# Nanobody mutations against a carboxypeptidase-like regulatory domain

The target is a carboxypeptidase-like regulatory domain-containing protein from Chromatiaceae.

Target sequence: QPPVPLPDPSTARRLPGQSSLGVPHISGGIGASEREAMEQVKDQYNLRLLFAVAGSGSYLSNIRVEIQDAAGPTLLTTVTVGPWFYANLTPGDYELRVEHAGRIQVRQVRVPPSGALSEAFYWPAL

Starting nanobody, numbered sequentially along the chain: QVQLVESGGGLVQAEGSLRLSCLVSGDVIASAFLGWYRQAPGKQREFVARILASGTTYYADSVRGRFTISKDNSKKTLYLQMGSLQPEDTAVYYCRLTLFGEYWGQGTQVTVSS

Modelled complex:
Amino acid sequence: QPPVPLPDPSTARRLPGQSSLGVPHISGGIGASEREAMEQVKDQYNLRLLFAVAGSGSYLSNIRVEIQDAAGPTLLTTVTVGPWFYANLTPGDYELRVEHAGRIQVRQVRVPPSGALSEAFYWPAL
Amino acid sequence: QVQLVESGGGLVQAEGSLRLSCLVSGDVIASAFLGWYRQAPGKQREFVARILASGTTYYADSVRGRFTISKDNSKKTLYLQMGSLQPEDTAVYYCRLTLFGEYWGQGTQVTVSS
């Protein structure tokens, strides 16, 4: 699946659940200007993920991300284009699956009814 | 490539019990989202039970209290213990797995006679 470009602010302001075509999401953050752009829109997203090497903290990209509603449907499967990933989800319970270099991590999360959930995932240096 | 193979179906009298198994190929069962679905003739496939990678379970209202989903990661097997079976439970039962994609087994027939 091709990388999703950083959306403009008008697209990023879509309300959760208004798109029948998918979960609003962006990824990026490789350079300082891209991180600044993502910081300016982060309040439009209630799930914020960071991917890095354990210990060194080196940022990782090309992470496979799968978001599964605990009620059963798979809401999103994508590949990140940088170390930051933001998504806008209906509040509720989800199972996150993230994979780097063949190593899968699974985490159960609750997206709150207000505010945002931030989660970091770390992989050992190989 | 994940493959799912169901077994344990068959013919059983009402109020009887069966245990279905779903063998999962590869070393992926611990990370996967797993579930059982069923399809009766002429009906849409419907949710029966699911078990998250965490072990948390969910059931359709029609089977809650009668069916138990479980898994054994070391045996790479998902189970559905079905008790107090009724003719309305007659269906082909399918194992479903989600792990960066969706996978289904070929199904196993359960027939409950009155």
């Amino acid at each position: 699946q091709p990388p999703v470009p950083l959306p403009d602010p008008s697209t990023a302001r879509r309300l959760p659940g208004q798109s029948s075509l998918g979960v609003p999401h962006i990824s990026g953050g490789i350079g300082a200007s891209e991180r600044e752009a993502m910081e300016q829109v982060k309040d439009q997203y209630n799930l914020r993920l960071l991917f890095a090497v354990a210990g060194s903290g080196s940022y990782l990209s090309n992470i496979r991300v799968e978001i599964q509603d605990a009620a059963g449907p798979t809401l999103l499967t994508t590949v990140t284009v940088g170390p930051w990933f933001y998504a806008n989800l209906t509040p509720g319970d989800y199972e996150l699956r993230v994979e780097h270099a063949g190593r899968i991590q699974v985490r159960q999360v609750r997206v709150p009814p207000s505010g945002a959930l931030s989660e970091a995932f770390y992989w050992p240096a190989l | 490539q994940v493959q799912l193979v169901e077994s344990g179906g068959g013919l059983v009298q009402a109020e009887g019990s069966l245990r279905l198994s779903c063998l999962v190929s590869g070393d992926v069962i611990a990370s996967a989202f797993l579930g059982w679905y069923r399809q009766a003739p002429g009906k849409q496939r419907e949710f029966v039970a699911r078990i998250l990678a965490s072990g948390t379970t969910y059931y359709a209202d029609s089977v809650r209290g009668r069916f138990t989903i479980s898994k054994d990661n070391s045996k790479k097997t998902l189970y559905l213990q079905m008790g107090s079976l009724q003719p309305e439970d007659t269906a082909v039962y399918y194992c479903r797995l989600t792990l960066f994609g969706e996978y289904w087994g070929q199904g196993t027939q359960v027939t409950v006679s009155s």

Every structure and binding effect described here is computed, and none is measured.

## CDR2 and its neighbouring loops

Problem: What happens when the nanobody's CDR2 takes the mutation Leu52 to Ile?

Solution: Predicted binding is far weaker. Leu52 rests against target Glu95 in the parent, the best design so far, but the variant has no reliable placement. Isoleucine is the same size and branches closer to the backbone, so shape may matter here.

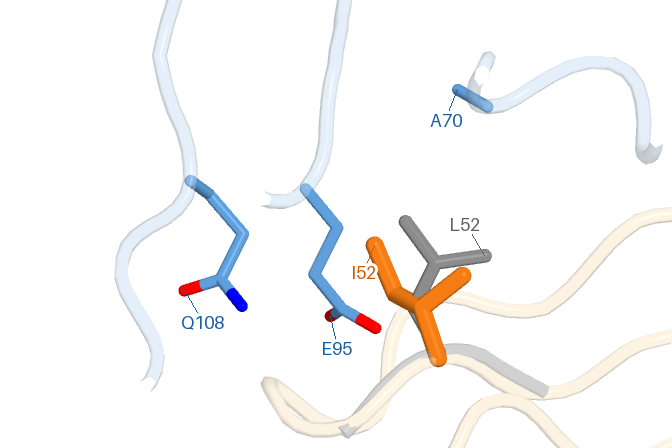
Leu52 to Ile overlaid on the parent's pose near target Ala70, Glu95 and Gln108, with the old side chain gray, the new one orange and target residues blue. Dashes in these pictures mark polar contacts in a single prediction; the description keeps to bonds found in a majority of the models.

Problem: How does the binder fare with Ala32 to Pro and Phe33 to Lys in CDR1, plus Leu52 to Pro?

Solution: The predicted effect is strongly negative, and the parent stays. Its Ala32 grazes target Arg97, and its Phe33 lies against target Gln68 and Gly72. The variant's pose is uncertain. Prolines restrict the backbone and lysine adds charge, but no single mutation can be blamed.

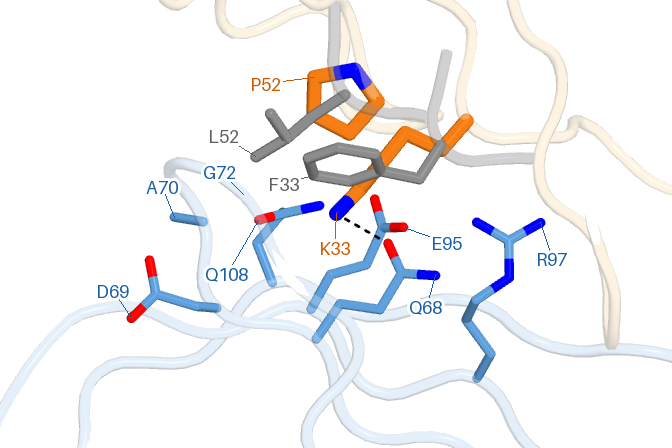
Phe33 to Lys and Leu52 to Pro near target Gln68, Ala70, Gly72 and Glu95.

Problem: What does Phe100 to Glu do in CDR3?

Solution: It is expected to hurt greatly, so Phe100 stays. This residue covers target Arg64 to Glu66, Arg97 to Glu99 and Ile104, and its backbone hydrogen-bonds to Glu66. No dependable complex emerges with glutamate. Despite the target's arginines, the patch probably suits a broad ring better than another acid beside its own glutamates.

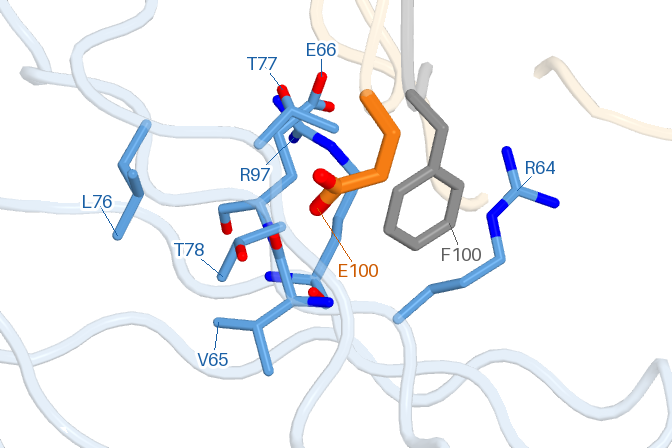
Phe100 to Glu overlaid on the parent's pose near target Arg64, Val65, Glu66 and Arg97.

Problem: What follows from Arg50 to Ser in CDR2, with Leu99 to Phe and Gly101 to Leu in CDR3?

Solution: The variant is far inferior by the score and is dropped. In the parent, Arg50 hydrogen-bonds to the backbone of target Ala71, Leu99 meets target Ile104, and Gly101's backbone bonds to target Glu66. Serine may lack the reach, or leucine may crowd the glycine's place; the unresolved pose cannot tell us.

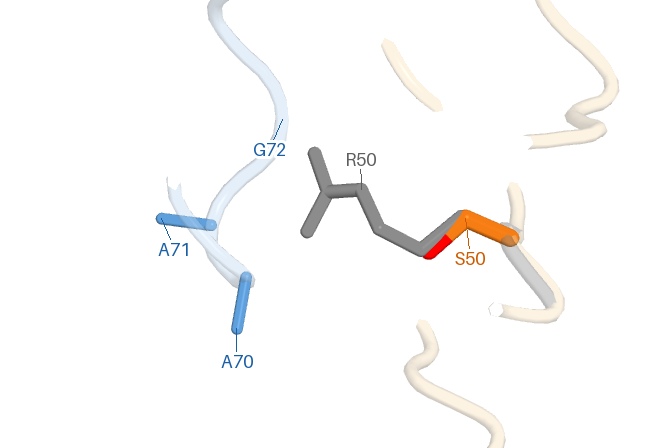
Arg50 to Ser overlaid on the parent's pose near target Ala70, Ala71 and Gly72.

Problem: How does CDR2 respond to Ala53 to Arg?

Solution: The variant is predicted to bind much more weakly, so alanine remains. Ala53 sits against target Val106 while its backbone hydrogen-bonds to target Glu95. Arginine might pair with that acid in principle, yet no convincing pose appears, suggesting little room for a long side chain.

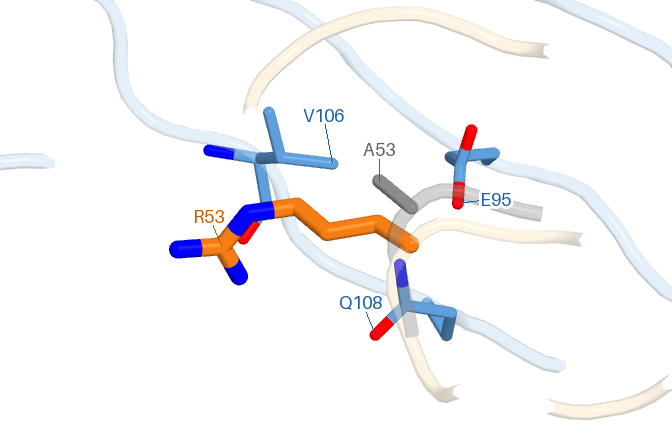
Ala53 to Arg overlaid on the parent's pose near target Glu95, Val106 and Gln108.

Problem: What about Leu52 to Lys, together with Thr98 to Gln and Phe100 to His in CDR3?

Solution: Predicted binding is much weaker, leaving the parent in place. The mutations disturb three packing sites at once: Leu52 on target Glu95, Thr98 on target Gln68, and the broad Phe100 patch. Histidine keeps a ring, though a smaller, more polar one. With the placement unclear, the causes cannot be separated.

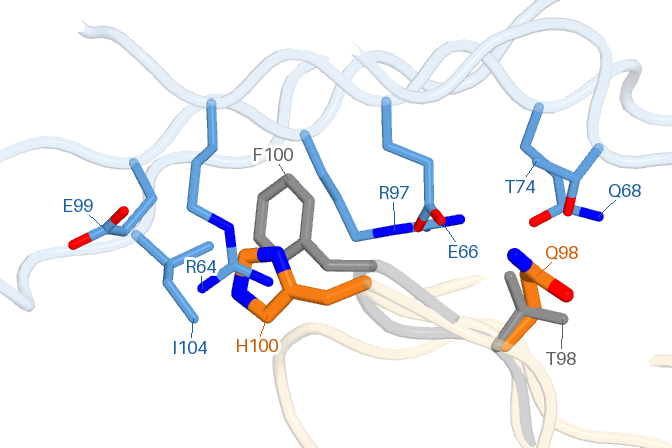
Phe100 to His and Thr98 to Gln overlaid on the parent's pose near target Arg64, Glu66, Gln68 and Arg97.

## CDR1, CDR3 and the target's strands

Problem: What is the effect of Ser31 to Ile in CDR1?

Solution: The predicted effect is negative, and serine stays. Ser31 only brushes target Arg97, Ile104 and Val106. A hydrophobic side chain seems a reasonable match for the latter two, but the variant finds no secure pose, and the contacts do not explain why.

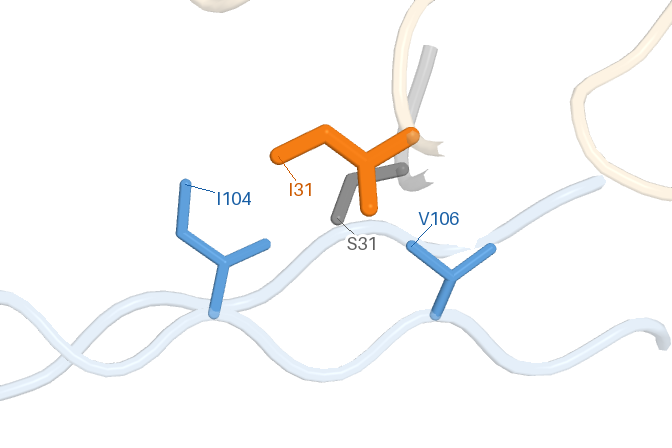
Ser31 to Ile near target Ile104 and Val106.

Problem: How do Ser31 to Gly, Tyr58 to Phe in CDR2 and Phe100 to Leu perform together?

Solution: They are expected to hurt badly and are discarded. Tyr58, which leans on target Ala70, loses its hydroxyl, while position 31 gains flexibility and position 100 loses its ring. The pose is doubtful. Leucine may cover less of the Phe100 patch, though that mutation is not tested alone.

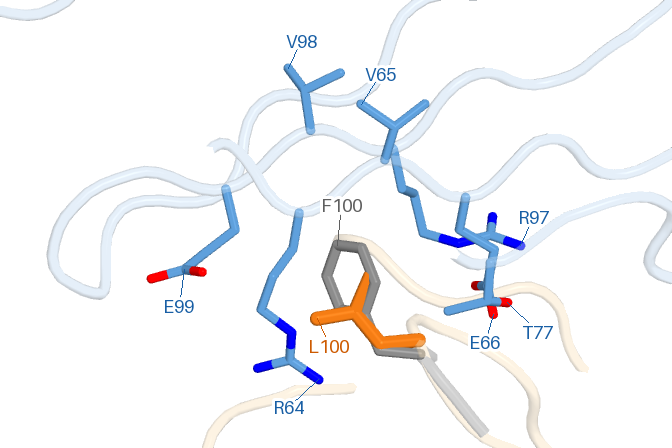
Phe100 to Leu overlaid on the parent's pose near target Arg64, Glu66, Arg97 and Glu99.

Problem: What comes of Leu99 to Phe with Glu102 to Val, both in CDR3?

Solution: Predicted binding is stronger, and this variant becomes the parent. Phe99 keeps leucine's contact with target Ile104 and adds target Arg97, a side chain that rings often lie against. Glu102 had no steady partner, whereas Val102 just reaches target Leu75.

Elsewhere, Ser31 gains a backbone hydrogen bond to target Arg97. Arg50 gains bonds to the backbone of target Ala70 and Gly72 but stops packing on Ala71, and Phe100 leaves target Ile104. The credit belongs to the pair of mutations.

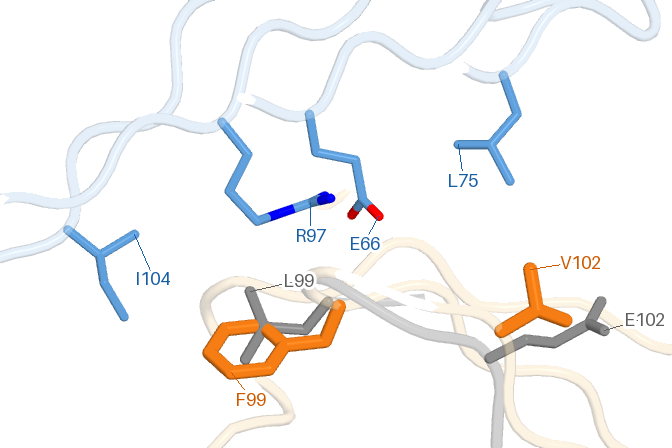
Leu99 to Phe and Glu102 to Val near target Glu66, Leu75, Arg97 and Ile104.

## CDR2 and CDR3 around the target's Ala70 loop and strands

Problem: How does the new parent take Leu52 to Tyr, Tyr58 to Trp and Phe99 to Tyr?

Solution: The variant is predicted to bind far more weakly and is set aside. In the parent, Leu52 and Tyr58 both touch target Ala70, and Phe99 lies on target Arg97 and Ile104. All three side chains grow, so crowding is plausible, but there is no trustworthy pose to show it.

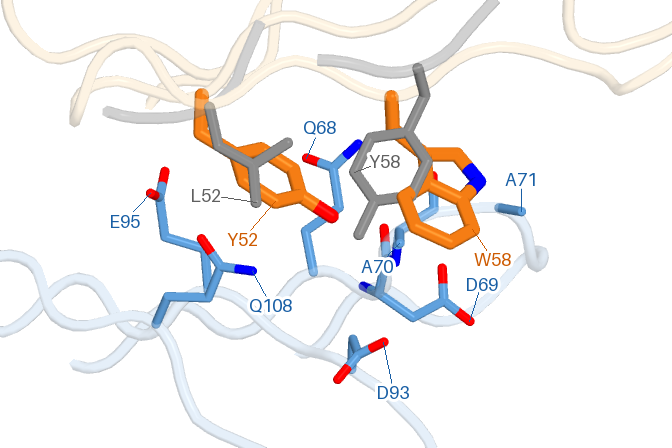
Leu52 to Tyr and Tyr58 to Trp near target Ala70, Ala71 and Glu95.

Problem: What happens with Arg50 to Ile and Thr56 to Ser in CDR2, alongside Phe99 to Tyr?

Solution: The predicted effect is sharply negative, so none is kept. The parent's Arg50 hydrogen-bonds to the backbone of target Ala70, Ala71 and Gly72, which isoleucine's side chain cannot do. Thr56 merely skims target Gln108. The arginine's loss is a likely cause, but the pose is undetermined and Tyr99 may contribute.

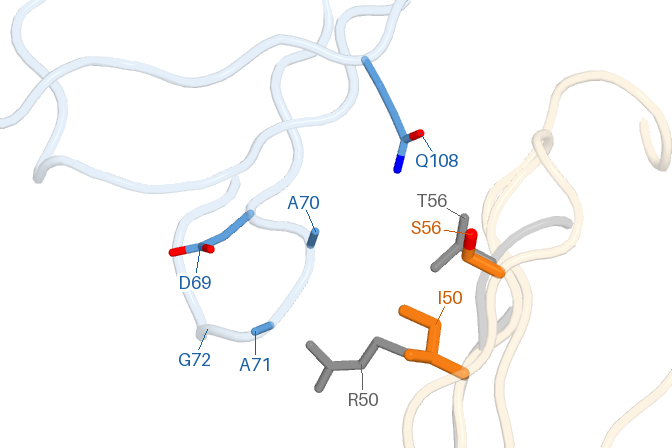
Arg50 to Ile and Thr56 to Ser overlaid on the parent's pose near target Ala70, Ala71, Gly72 and Gln108.

Problem: What do Ala32 to His in CDR1 and Arg96 to Ala in CDR3 bring?

Solution: The variant is much inferior by the score, and the parent holds. Ala32 lightly touches target Glu95 and Arg97, as Arg96 does target Gln68 and Leu75. Such faint contacts do not explain why the variant lacks a clear pose; these residues may help shape the binder's loops.

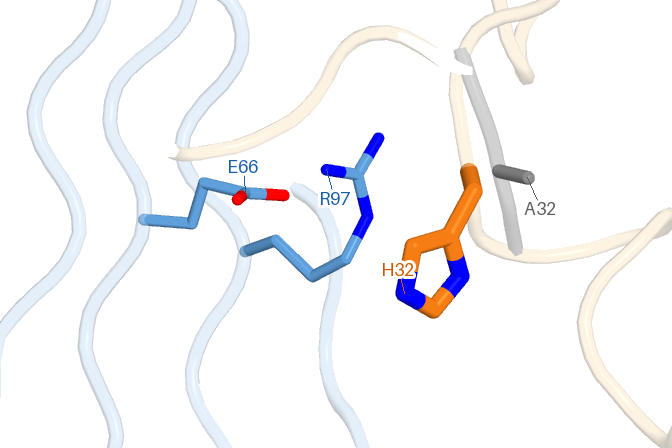
Ala32 to His overlaid on the parent's pose near target Glu66 and Arg97.

Problem: What is the result of Ser54 to Leu in CDR2 with Val102 to Ile?

Solution: Predicted binding is about the same, and the parent is retained. Leu54 gives up serine's hydrogen bond to target Gln108 but packs on both Gln108 and Val106. Ile102 settles more fully on target Leu75, while Thr98 loses a backbone bond to target Arg97. The added packing may simply offset the lost bonds.

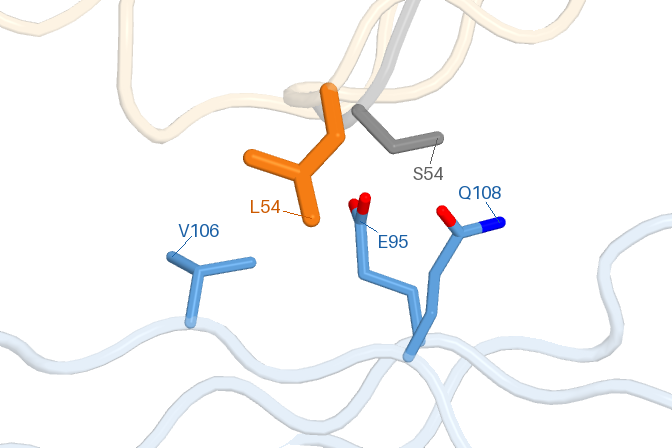
Ser54 to Leu, with the parent overlaid on the new pose, near target Glu95, Val106 and Gln108.

Problem: How do Ala32 to Asn, Ala53 to Asn and Gly101 to Ser work out?

Solution: The set is expected to hurt severely and is not carried forward. In the parent, the backbones of Ala53 and Gly101 hydrogen-bond to target Glu95 and Glu66 respectively. Larger side chains could hinder such close approaches, although the variant's placement is too uncertain to say which mutation matters.

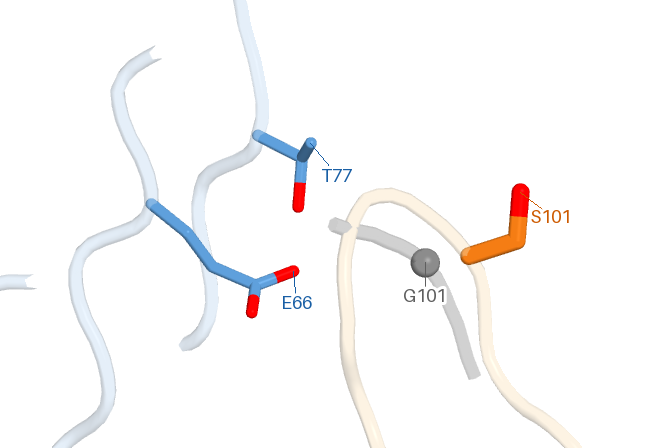
Gly101 to Ser overlaid on the parent's pose near target Glu66 and Thr77.

Problem: What does Val102 to Asn do by itself?

Solution: Predicted binding is weaker, so valine remains. Asn102 grazes target Leu75 just as valine does, but Thr98 loses its backbone bond to target Arg97. That bond also vanishes in the Ile102 variant without a net penalty, so the likelier lesson is that a nonpolar neighbour suits Leu75.

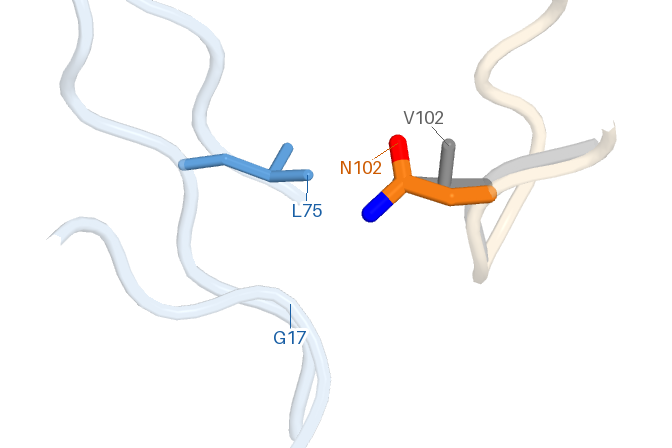
Val102 to Asn near target Gly17 and Leu75.

## CDR1 and CDR2 across the target's strands

Problem: What happens when CDR1 takes Phe33 to Ser?

Solution: The variant is predicted to bind more tightly and becomes the parent. Serine still packs on target Gln68. Ser54 gains a backbone hydrogen bond to target Glu95 and Phe100 regains target Ile104, while Thr98 loses its bonds to target Gln68 and Arg97. Removing the bulky ring perhaps lets the neighbouring loops settle more favorably.

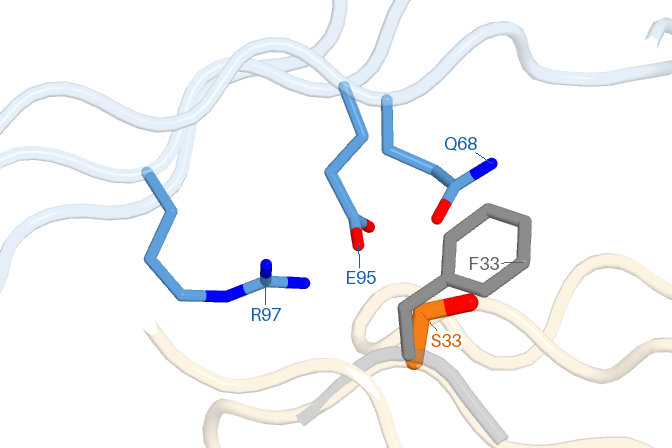
Phe33 to Ser, with the parent overlaid on the new pose, near target Gln68, Glu95 and Arg97.

Problem: What follows from Ser31 to Gly, Leu52 to Thr and Ser54 to Ile?

Solution: The predicted effect is heavily negative, and the parent stands. The pose shifts. Gly31 keeps the backbone bond to target Arg97, but Thr52 leaves target Ala70 and hardly reaches Glu95. Ile54 still packs on target Gln108 but lacks the backbone bond to Glu95.

Ser33 trades packing for a hydrogen bond with target Gln68, Arg50 does the reverse at target Gly72, and Ala53 meets target Val106 as Tyr58 leaves target Ala71. A loosened CDR2 is a plausible explanation.

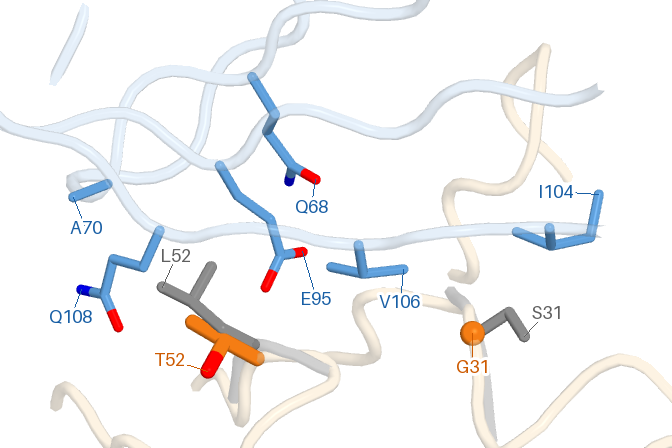
Leu52 to Thr and Ser31 to Gly near target Ala70, Glu95, Ile104 and Val106.

Problem: How does the binder fare with Ala30 to Ser and Ser31 to Tyr in CDR1, plus Thr56 to Ser?

Solution: The variant is superior by the score, and all three mutations are kept. The pose moves, with Tyr31 preserving the backbone bond to target Arg97 and adding packing on target Ile104 and Val106. Positions 30 and 56 have no steady contact before or after. The ring probably helps by covering this nonpolar patch, though it is not tested alone. Isoleucine's result on the starting design suggests that hydrophobicity is not enough.

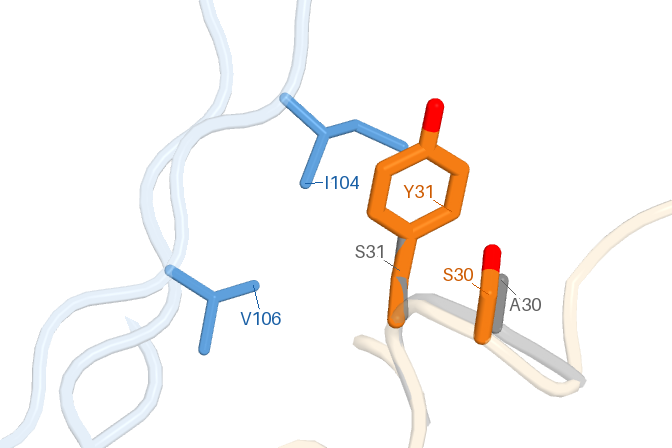
Ser31 to Tyr and Ala30 to Ser near target Ile104 and Val106.

## What the target wants from a binder

The best design carries Ala30 to Ser, Ser31 to Tyr, Phe33 to Ser, Thr56 to Ser, Leu99 to Phe and Glu102 to Val. Its predicted binding is far stronger than the starting nanobody's, and its interface is modelled with confidence.

Final sequence: QVQLVESGGGLVQAEGSLRLSCLVSGDVISYASLGWYRQAPGKQREFVARILASGSTYYADSVRGRFTISKDNSKKTLYLQMGSLQPEDTAVYYCRLTFFGVYWGQGTQVTVSS

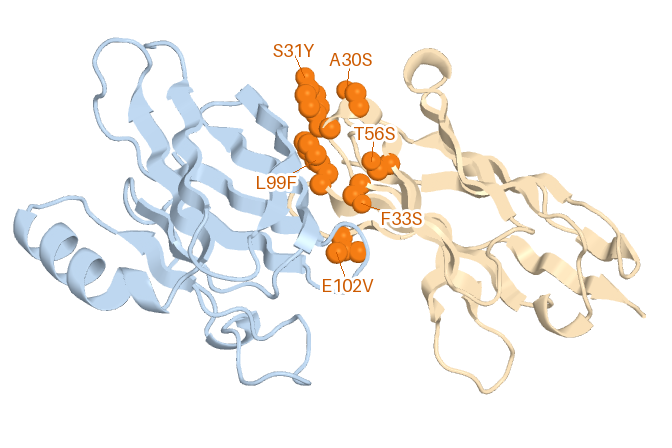
The final complex, with the target pale blue, the binder pale orange and side chains that differ from the start as orange spheres.

The predictions favor aromatic rings over the target's strands: binder Phe100 across target Arg64 to Glu66 and Arg97 to Glu99, Phe99 on Arg97 and Ile104, and Tyr31 on Ile104 and Val106. At the target's loop, they favor binder Arg50 bonding to the backbone of Ala70 and Gly72, with Tyr58 alongside and Leu52 spanning Ala70 and Glu95.

They also favor small binder residues at Ser33, beside target Gln68, and at Ala53 and Gly101, whose backbones bond to target Glu95 and Glu66. Binder position 102 appears to prefer a nonpolar side chain.

The single mutations argue against an acid at binder position 100, arginine at 53, isoleucine at 31 or 52, and asparagine at 102. Every variant replacing Arg50, Leu52, Phe100 or Gly101 is predicted to bind far more weakly, although most of that evidence comes from combined mutations.